Mutating a two-helix minibinder against a DUF4231 domain-containing protein

The binder covered a helical surface on a DUF4231 domain-containing protein from Thermomonosporaceae. Much of this surface consisted of hydrophobic and small residues, with a patch rich in lysine and arginine toward one end. The binder, 63 residues long, laid two helices across it. No design was made or assayed; all structures and binding effects here were computed.

Target sequence: MVSGGLTRLLWIYHSDVLTTIEEYRGQARKYRTTHNRFQTIIIVGSLATTIATTAAAGNSPPELVATALSFAVGVSAGMTGYFKFRERSMNLQQAADDLDLEYRSAELGIHAYRNLAEQDRLIEFAQRAETIKNEQRKREQQLEQPPEGNSASAGTSGTSA

Starting binder sequence: SSEELEAAPEKFGEASREVERDVDEVDEDPDNEDLLDELDEAIDELFDAALELIRALLEAISS

In silico complex, binder last:
């Protein structure tokens, strides 16, 4: 009775984590789909580059050279997206799986939740879930960091500001 | 040397650069679904430009 308000808030938090798991998995699927589209760009672009380069080898018409260079630019763009979205998708899926494990472990009363009363279980779950969420936010920040203190238009690496 | 083979490489190159810009924008604000929608549209345009360029390439090789 004394902690009835806190227990209710903790059950609301526990239920809200299911939403977070679904959000992470939804975003992971979206990034995986985008990653797969970039993989297609790389495969098609590489084949097209090879065909154009082979066709240009005999006489090197400017149009075929320009075509090969354009496909190579497309492959480069595809590779940039491929690695970025692969890593984002993997990180989100890992965070969702970690939250799901804690959610199920807290429900079953196993692992860290063994022999805990209901309120203590929910407190332990909230602490562990918040740690997982915070680590995912940190991973996202690390992926967002091209060197922002570095002017992207600065030119050579040897140039000081 | 048809006009298709002259214009299609530039169109494909521009679409490729737009995809790269949109990837960088998504990377800076990943929760913004409008940016993800713009990237999806840029990828669609890139595929369309790729098909046009591939067709022009194959016609040039065949003639």
């Amino acid at each position: 009775m004394v902690s009835g308000g806190l227990t209710r808030l903790l059950w609301i938090y526990h239920s809200d984590v299911l939403t977070t798991i679904e959000e992470y998995r939804g975003q992971a699927r979206k990034y995986r789909t985008t990653h797969n589209r970039f993989q297609t760009i790389i495969i098609v672009g590489s084949l097209a580059t090879t065909i154009a380069t082979t066709a240009a080898a005999g006489n090197s018409p400017p149009e075929l050279v320009a075509t090969a260079l354009s496909f190579a630019v497309g492959v480069s763009a595809g590779m940039t997206g491929y690695f970025k979205f692969r890593e984002r998708s993997m990180n989100l899926q890992q965070a969702a799986d970690d939250l799901d494990l804690e959610y199920r472990s807290a429900e079953l009363g196993i692992h860290a939740y063994r022999n805990l009363a209901e309120q203590d279980r929910l407190i332990e779950f909230a602490q562990r879930a918040e740690t997982i969420k915070n680590e995912q936010r940190k991973r996202e920040q690390q992926l967002e960091q091209p060197p922002e203190g570095n002017s992207a238009s600065a030119g050579t690496s040897g140039t000081s500001a | 040397s048809s006009e298709e083979l002259e214009a299609a490489p530039e169109k494909f190159g521009e679409a490729s650069r737009e995809v790269e810009r949109d990837v960088d924008e998504v990377d800076e604000d990943p929760d913004n679904e409008d940016l993800l929608d713009e990237l999806d549209e840029a990828i669609d345009e890139l595929f369309d430009a790729a098909l046009e360029l591939i067709r022009a390439l194959l016609e040039a090789i065949s003639s």

Each variant was built on, and compared with, the best design so far, called the reference. All mutations were in the binder, and residues of the target are marked as such.

Variant 1 combined E20M, L36I and F47L. E20 had rested on target A77, L36 on target K30 and Y31, and F47 on target R37, T40 and I41. The sequence containing these mutations was predicted to bind more loosely, and the starting design remained the reference. M20 and I36 kept the old partners, while L47 no longer reached target R37. The contacts changed too little to show which mutation was responsible.

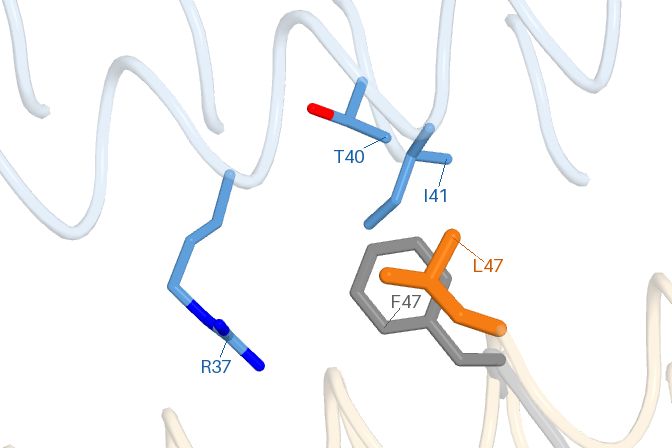
F47L beside target R37, T40 and I41, with the old side chain gray, the new one orange and target residues blue. Each close-up shows one of several predicted models, with close polar atoms joined by dashes; the description keeps to bonds found in a majority of the models.

Variant 2 combined P9Q, L39F and F47H. P9, in the first helix, had touched target T67 and made a backbone hydrogen bond to target S70. In the second helix, L39 had lain against target F85, and F47 against target R37, T40 and I41. Per the model, the set probably lowered affinity sharply, and it was dropped. The binder could not be placed reliably, so there were no new contacts to read. Crowding at 39 or a polar ring at 47 were possible causes.

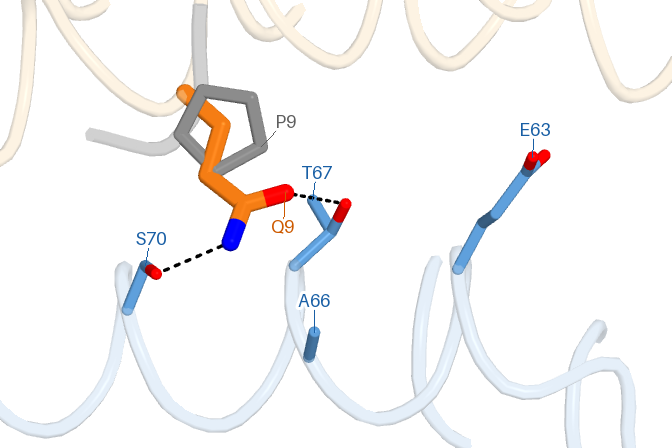
P9Q with target E63, A66, T67 and S70.

Variant 3 carried L57F alone. L57, late in the second helix, had sat against target I51 and A52. With L57F, predicted binding came out far weaker than for the reference. The phenylalanine kept both partners and added target A55 and L64, but binder I61 lost target A55, and binder V23 lost target F85. The rigid ring may have disturbed the seating of the helices despite touching more of the target itself.

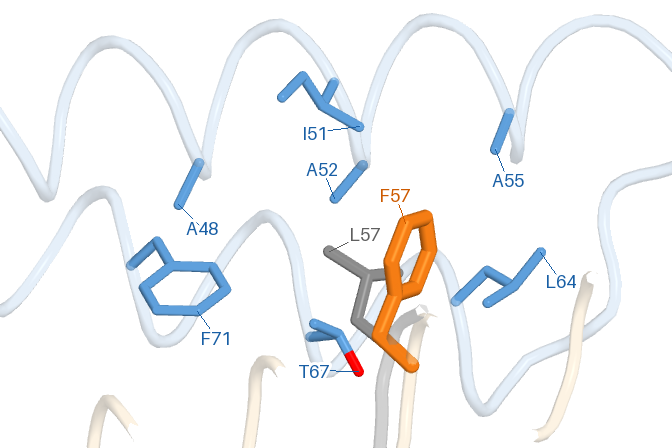
L57F among target I51, A52, A55, L64 and neighboring residues.

Variant 4 carried A50L alone. The methyl group of A50, in the second helix, had only grazed target F71. As far as predicted binding went, A50L was beneficial, and this variant became the reference. L50 packed against target V44 and F71. Farther along the helix, binder I54 gained target A48 and binder L57 gained target F71. Leucine probably filled a hydrophobic gap that alanine had left open, and it also suits a helix well.

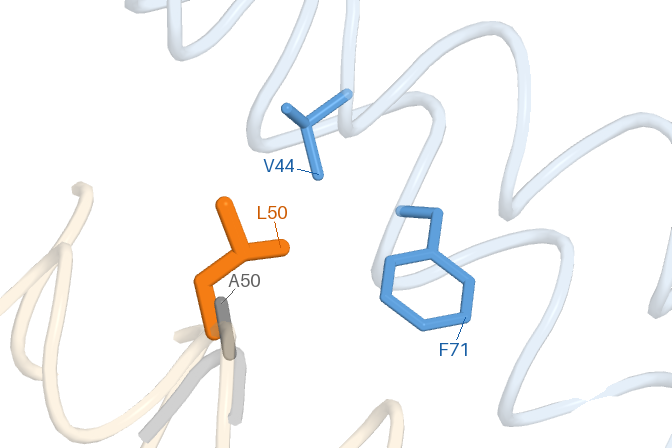
A50L with target V44 and F71.

Variant 5 combined P9Q, I43L and F47L. P9 had contacted target T67 and S70, I43 target R37 and F38, and F47 target R37, T40 and I41. Carrying these mutations, the binder was expected to attach more firmly, and all three passed into the new reference. Q9 hydrogen-bonded to target T67, L43 added target I41, and L47 kept target T40 and I41. The new hydrogen bond and the repacking around target I41 may both have helped. P9Q and F47L had each appeared in an earlier losing set, a reminder that a group's result cannot be assigned to each member.

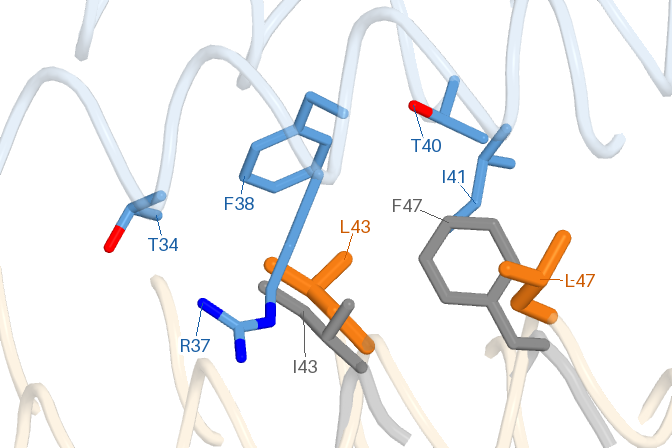
I43L and F47L with target T34, R37, F38, T40 and I41.

Variant 6 combined E28A, L43F and L57Q. E28 had made no lasting contact with the target. L43 had lain against target R37, F38 and I41, and L57 against target A52, T67 and F71. The sequence containing these changes was predicted to bind far more loosely and was discarded. No dependable binding arrangement emerged. Enlarging one interface leucine while making another polar plausibly spoiled the packing.

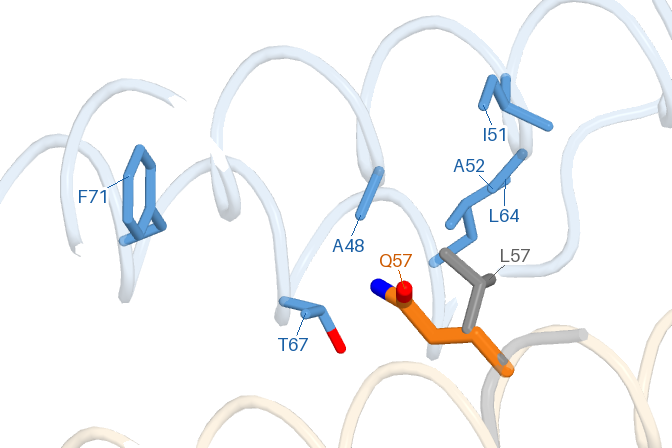
L57Q near target I51, A52, T67 and F71.

Variant 7 carried E20M alone. In the reference, E20 of the first helix had just brushed target A77. Per the model, E20M probably did not alter affinity appreciably, so E20 stayed. Methionine made fuller contact with target A77, but covering one small alanine apparently added little.

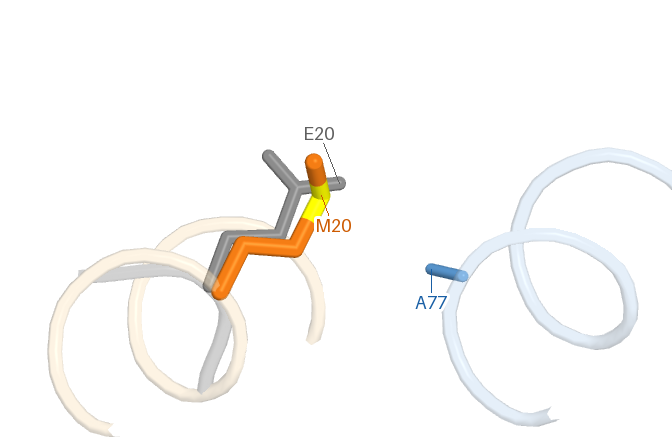
E20M beside target A77.

Variant 8 combined F12V, V23T and E33N. F12 had covered target S70 and G74, V23 had touched target F85, and E33, early in the second helix, had rested on target K30. With these mutations, computed binding came out stronger than for the reference, and all three were carried forward. N33 kept target K30 and added a hydrogen bond to target Q27, whereas V12 and T23 only skimmed the surface. Elsewhere, binder Q9 gained target S70 and binder L36 gained target F85, although binder L50 lost target V44. The new hydrogen bond, or closer seating once the ring at 12 was gone, could have explained the gain.

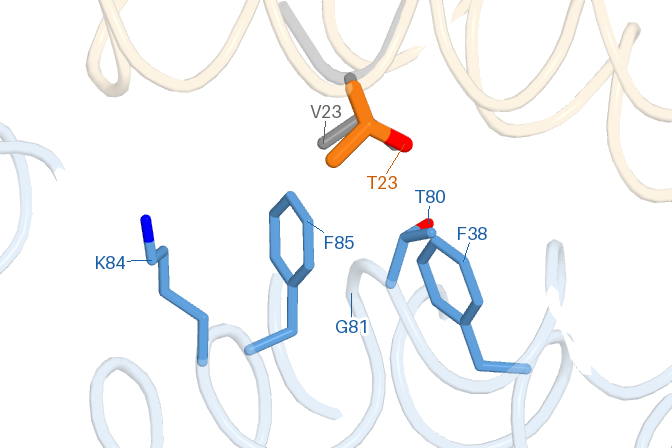
V23T with target F38, T80, G81, K84 and F85.

Variant 9 carried D44Q alone. D44, in the second helix, had packed against target R37 and formed a salt bridge with it. As far as modelled binding went, D44Q was detrimental, and the aspartate was retained. Q44 scarcely reached the arginine, the binder shifted on the surface, and binder Q9 lost its hydrogen bond to target T67. A neutral amide cannot replace a charge pair, which suggested that this salt bridge helped hold the binder in position.

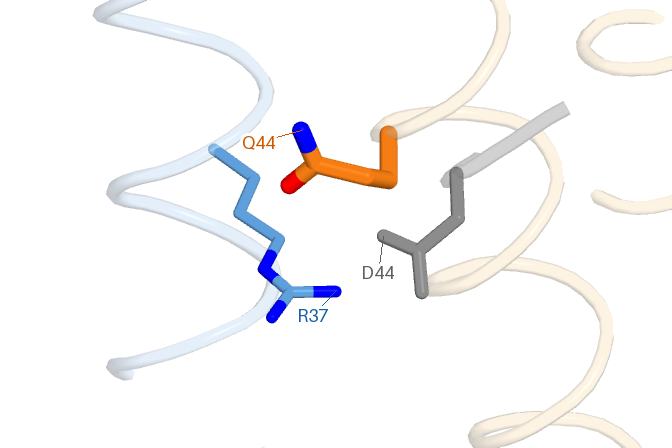
D44Q beside target R37.

Variant 10 combined S16I, D40R and D44Q. S16 had lightly touched target V73, G74 and A77. D40 had hydrogen-bonded to target T34, and both aspartates had formed salt bridges with target R37. Carrying this set, the binder was predicted to attach much less firmly, and the reference stood. I16 lay against target G74. R40 touched target T34 and made a backbone hydrogen bond to target R37, but both salt bridges were gone. Replacing the acids with a positive and a neutral side chain beside an arginine probably explained why the loss exceeded that from D44Q alone.

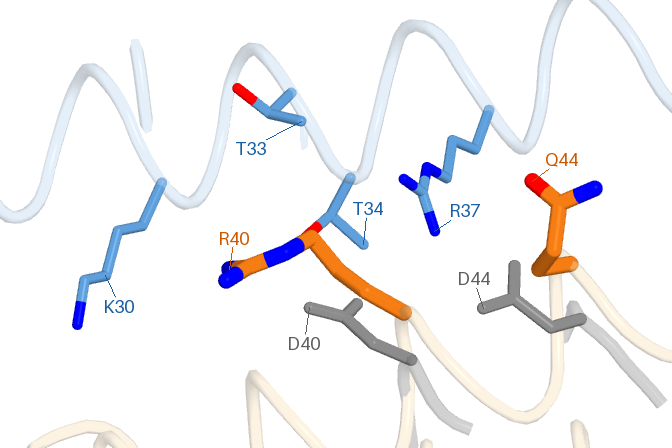
D40R and D44Q with target K30, T33, T34 and R37.

Variant 11 combined L5V, S16V and L46M. L5 had leaned on target E63, S16 had skimmed target V73, G74 and A77, and L46 had met target I41. The sequence containing these mutations bound more loosely in the prediction and was not kept. V5 made only a glancing contact with target T67, V16 remained marginal, and M46 added target G74. The shorter reach at 5 may have mattered, as may two new valines, which favor helices less than leucine does.

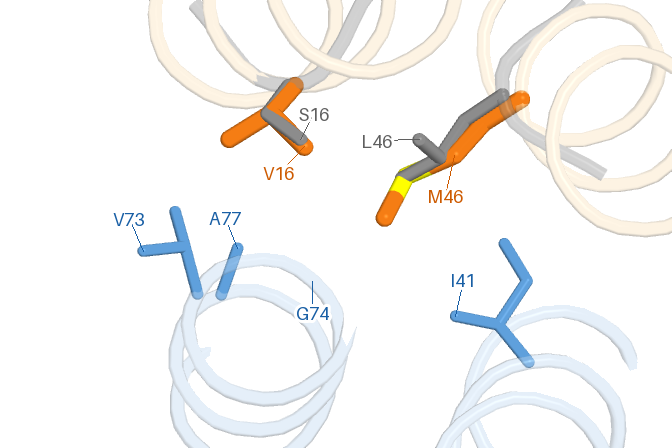
L46M and S16V with target I41, V73, G74 and A77.

Variant 12 combined L39A, D40E and L53H. L39 had nestled against target T34, F38 and F85, D40 had engaged target T34 and R37, and L53 had covered target T67 and F71. Per the model, the set probably lowered affinity, and it was rejected. A39 had no stable partner, while H53 kept the old ones with a more polar side chain. E40 retained its interactions and added a salt bridge to target K30. That extra charge pair seemingly could not offset the lost hydrophobic packing.

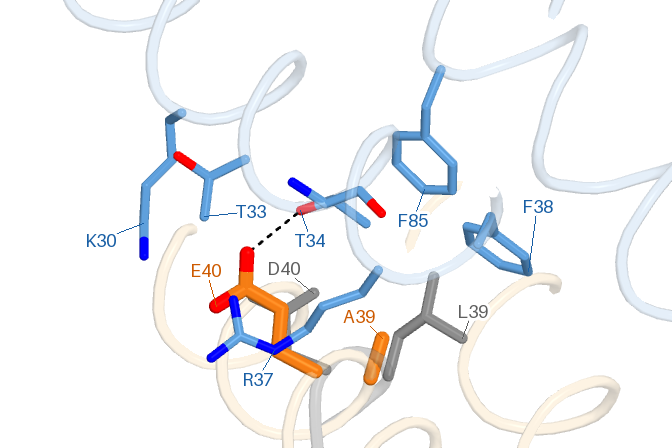
D40E and L39A with target K30, T34, R37, F38 and F85.

Variant 13 combined E20L, D44A and L53F. E20 had touched target A77, D44 had paired with target R37, and L53 had rested on target T67 and F71. With these changes, predicted binding came out far weaker than for the reference. L20 stayed on target A77, A44 lost the salt bridge, and F53 traded target F71 for target A48 and A52. The binder shifted, as it had with D44Q, so the missing charge was a likely contributor, perhaps compounded by the ring at 53.

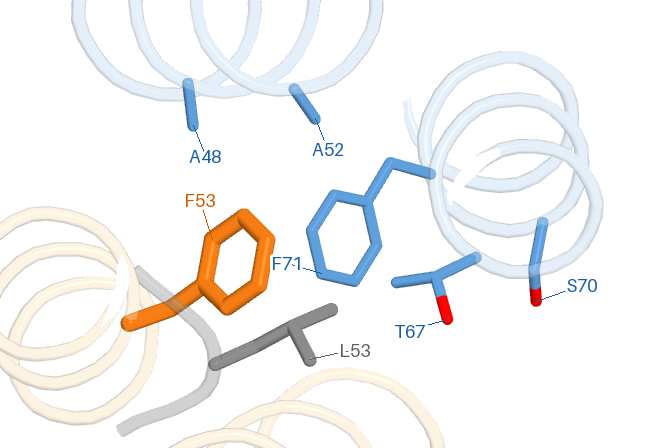
L53F among target A48, A52, T67, S70 and F71.

Variant 14 combined Q9F, L46V and L50I. Q9 had contacted target A66, T67 and S70, hydrogen-bonding to the threonine. L46 had touched target I41, and L50 target F71. As far as computed binding went, the combination was detrimental and was set aside. F9 kept target T67 and S70 but could not form the side-chain hydrogen bond. V46 held target I41, and I50 added target V44 and G45, while binder I54 lost target F71. The missing hydrogen bond and two more beta-branched residues in the second helix were both plausible costs.

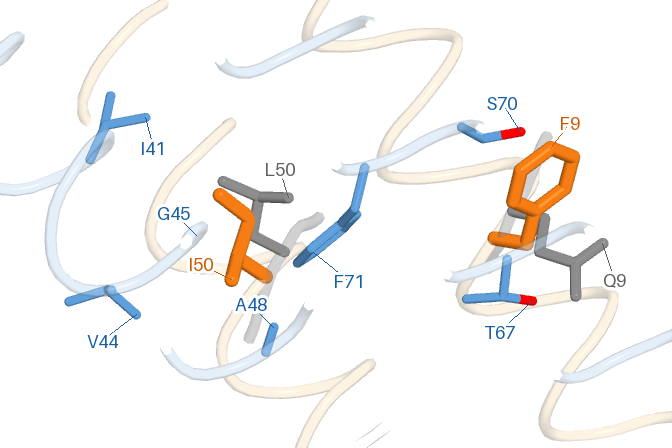
Q9F and L50I with target V44, G45, T67, S70 and F71.

Variant 15 combined Q9H, V12N and L57W. Q9 had hydrogen-bonded to target T67, V12 had grazed target S70 and G74, and L57 had lain on target A52 and T67. Carrying these mutations, the binder was expected to attach less firmly, and the reference was unchanged. H9 and N12 both hydrogen-bonded to target S70, the latter through the serine's backbone. W57 spread onto target I51, A55 and L64. As with L57F, a ring at 57 touched more residues without a predicted benefit, though the other mutations obscured its share.

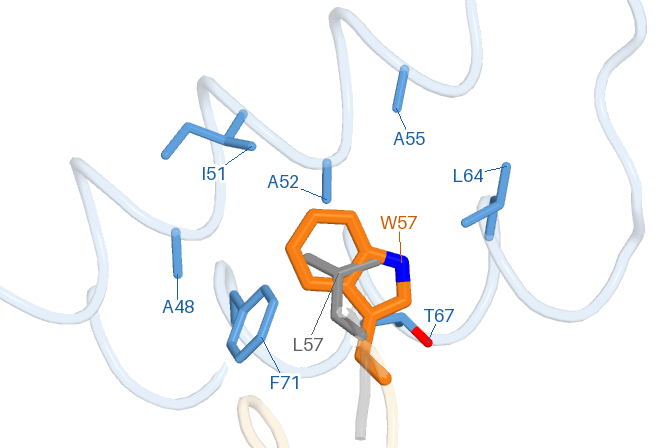
L57W among target I51, A52, A55, L64 and T67.

Variant 16 combined V12N, V26W and D40E. V12 had made slight contact with target S70 and G74, V26 had met target F85, and D40 had engaged target T34 and R37. The sequence containing this set was predicted to bind more loosely and was dropped. N12 hydrogen-bonded to target S70, E40 preserved the aspartate's interactions, and W26 added target Y31 and R88. However, binder N33 lost target Q27 and K30, and binder P30 lost target E140. The bulky tryptophan may have displaced the nearby turn between the helices.

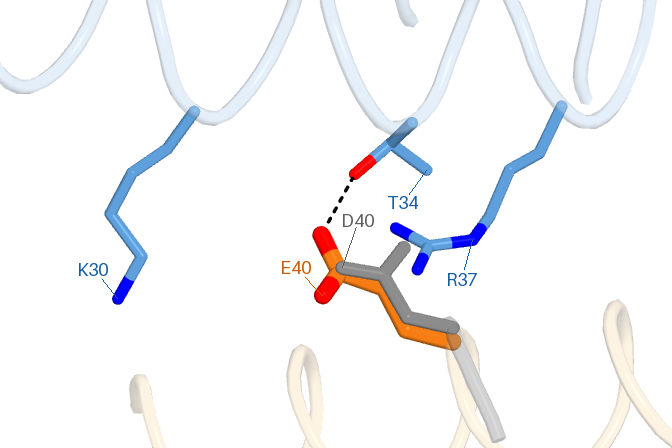
D40E with target K30, T34 and R37.

Variant 17 combined D40N, L51R and L53Y. D40 had bonded to target T34 and R37, L51 had hardly reached target V44, and L53 had packed against target T67 and F71. Per the model, the set probably lowered affinity greatly, and it was not adopted. N40 kept the hydrogen bond to target T34 but lost the salt bridge. R51 found no lasting partner, and Y53 kept the leucine's contacts. Removing an acid opposite target R37 was a likely cost, although the other changes could have contributed.

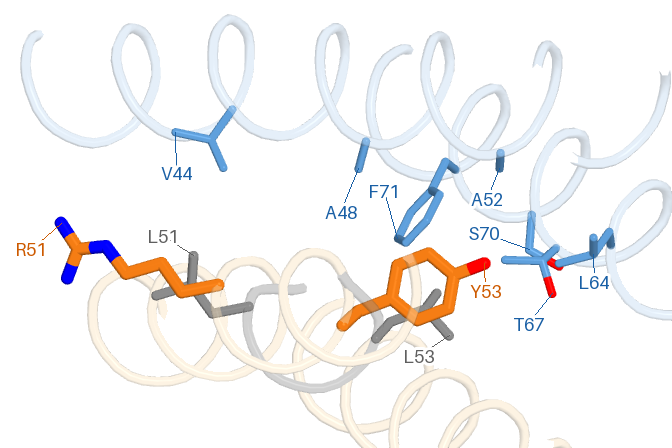
L53Y and L51R with target V44, T67, F71 and neighboring residues.

Variant 18 combined S16M, P30K and L57Q. S16 had brushed target V73, G74 and A77, and L57 had touched target A52 and T67. P30, in the connecting loop, had made a backbone hydrogen bond to target Y31 and lain against target R88, E140 and E144. With these mutations, modelled binding came out weaker than for the reference. M16 rested on target G74, and Q57 touched target I51 and hydrogen-bonded to the backbone of target A48. The new lysine formed a salt bridge with target E144 but gave up the proline's other partners. These polar bonds probably failed to repay the lost packing and loop rigidity.

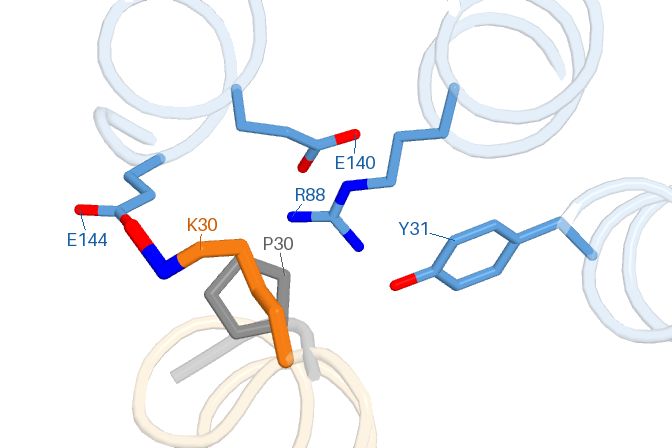
P30K with target Y31, R88, E140 and E144.

The best design overall was variant 8, which carried P9Q, F12V, V23T, E33N, I43L, F47L and A50L. It was predicted to bind far better than the starting design, and its interface was modelled with confidence.

Final binder sequence: SSEELEAAQEKVGEASREVERDTDEVDEDPDNNDLLDELDEALDELLDALLELIRALLEAISS

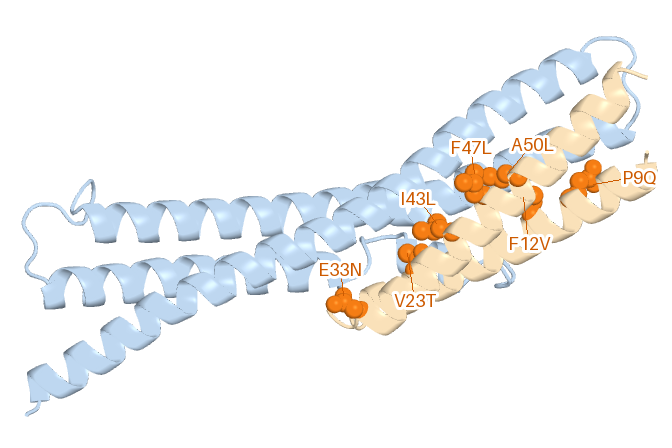
The final complex, with the target pale blue, the binder pale orange and side chains that differ from the start as orange spheres.

The predictions favored a binder whose second helix presented a continuous aliphatic stripe. Leucines at 36, 39, 43, 46 and 47 covered the region around target Y31, F38, I41 and F85. L50, L53 and I54 gathered around target F71, with L57 and I61 continuing toward target A52 and L64. Leucine in place of alanine at 50 was the only improvement traced to a single mutation.

At the basic patch, the predictions favored acids at binder positions 40 and 44, facing target R37. Binder D27 paired with target K84 and R88 but was never varied. The preferred design also had proline in the loop at 30, amides at 9 and 33 hydrogen-bonding to target T67 and Q27, and modest side chains at 12 and 23, though these were only assessed in groups. Position 20 accepted glutamate or methionine about equally.

The clearest changes to avoid were loss of the charge at 44 and phenylalanine at 57. Sets that removed the charge at 40, shrank L39, or put rings or polar groups at 53 or 57 also fared worse in the predictions, even when the new side chain touched more of the target.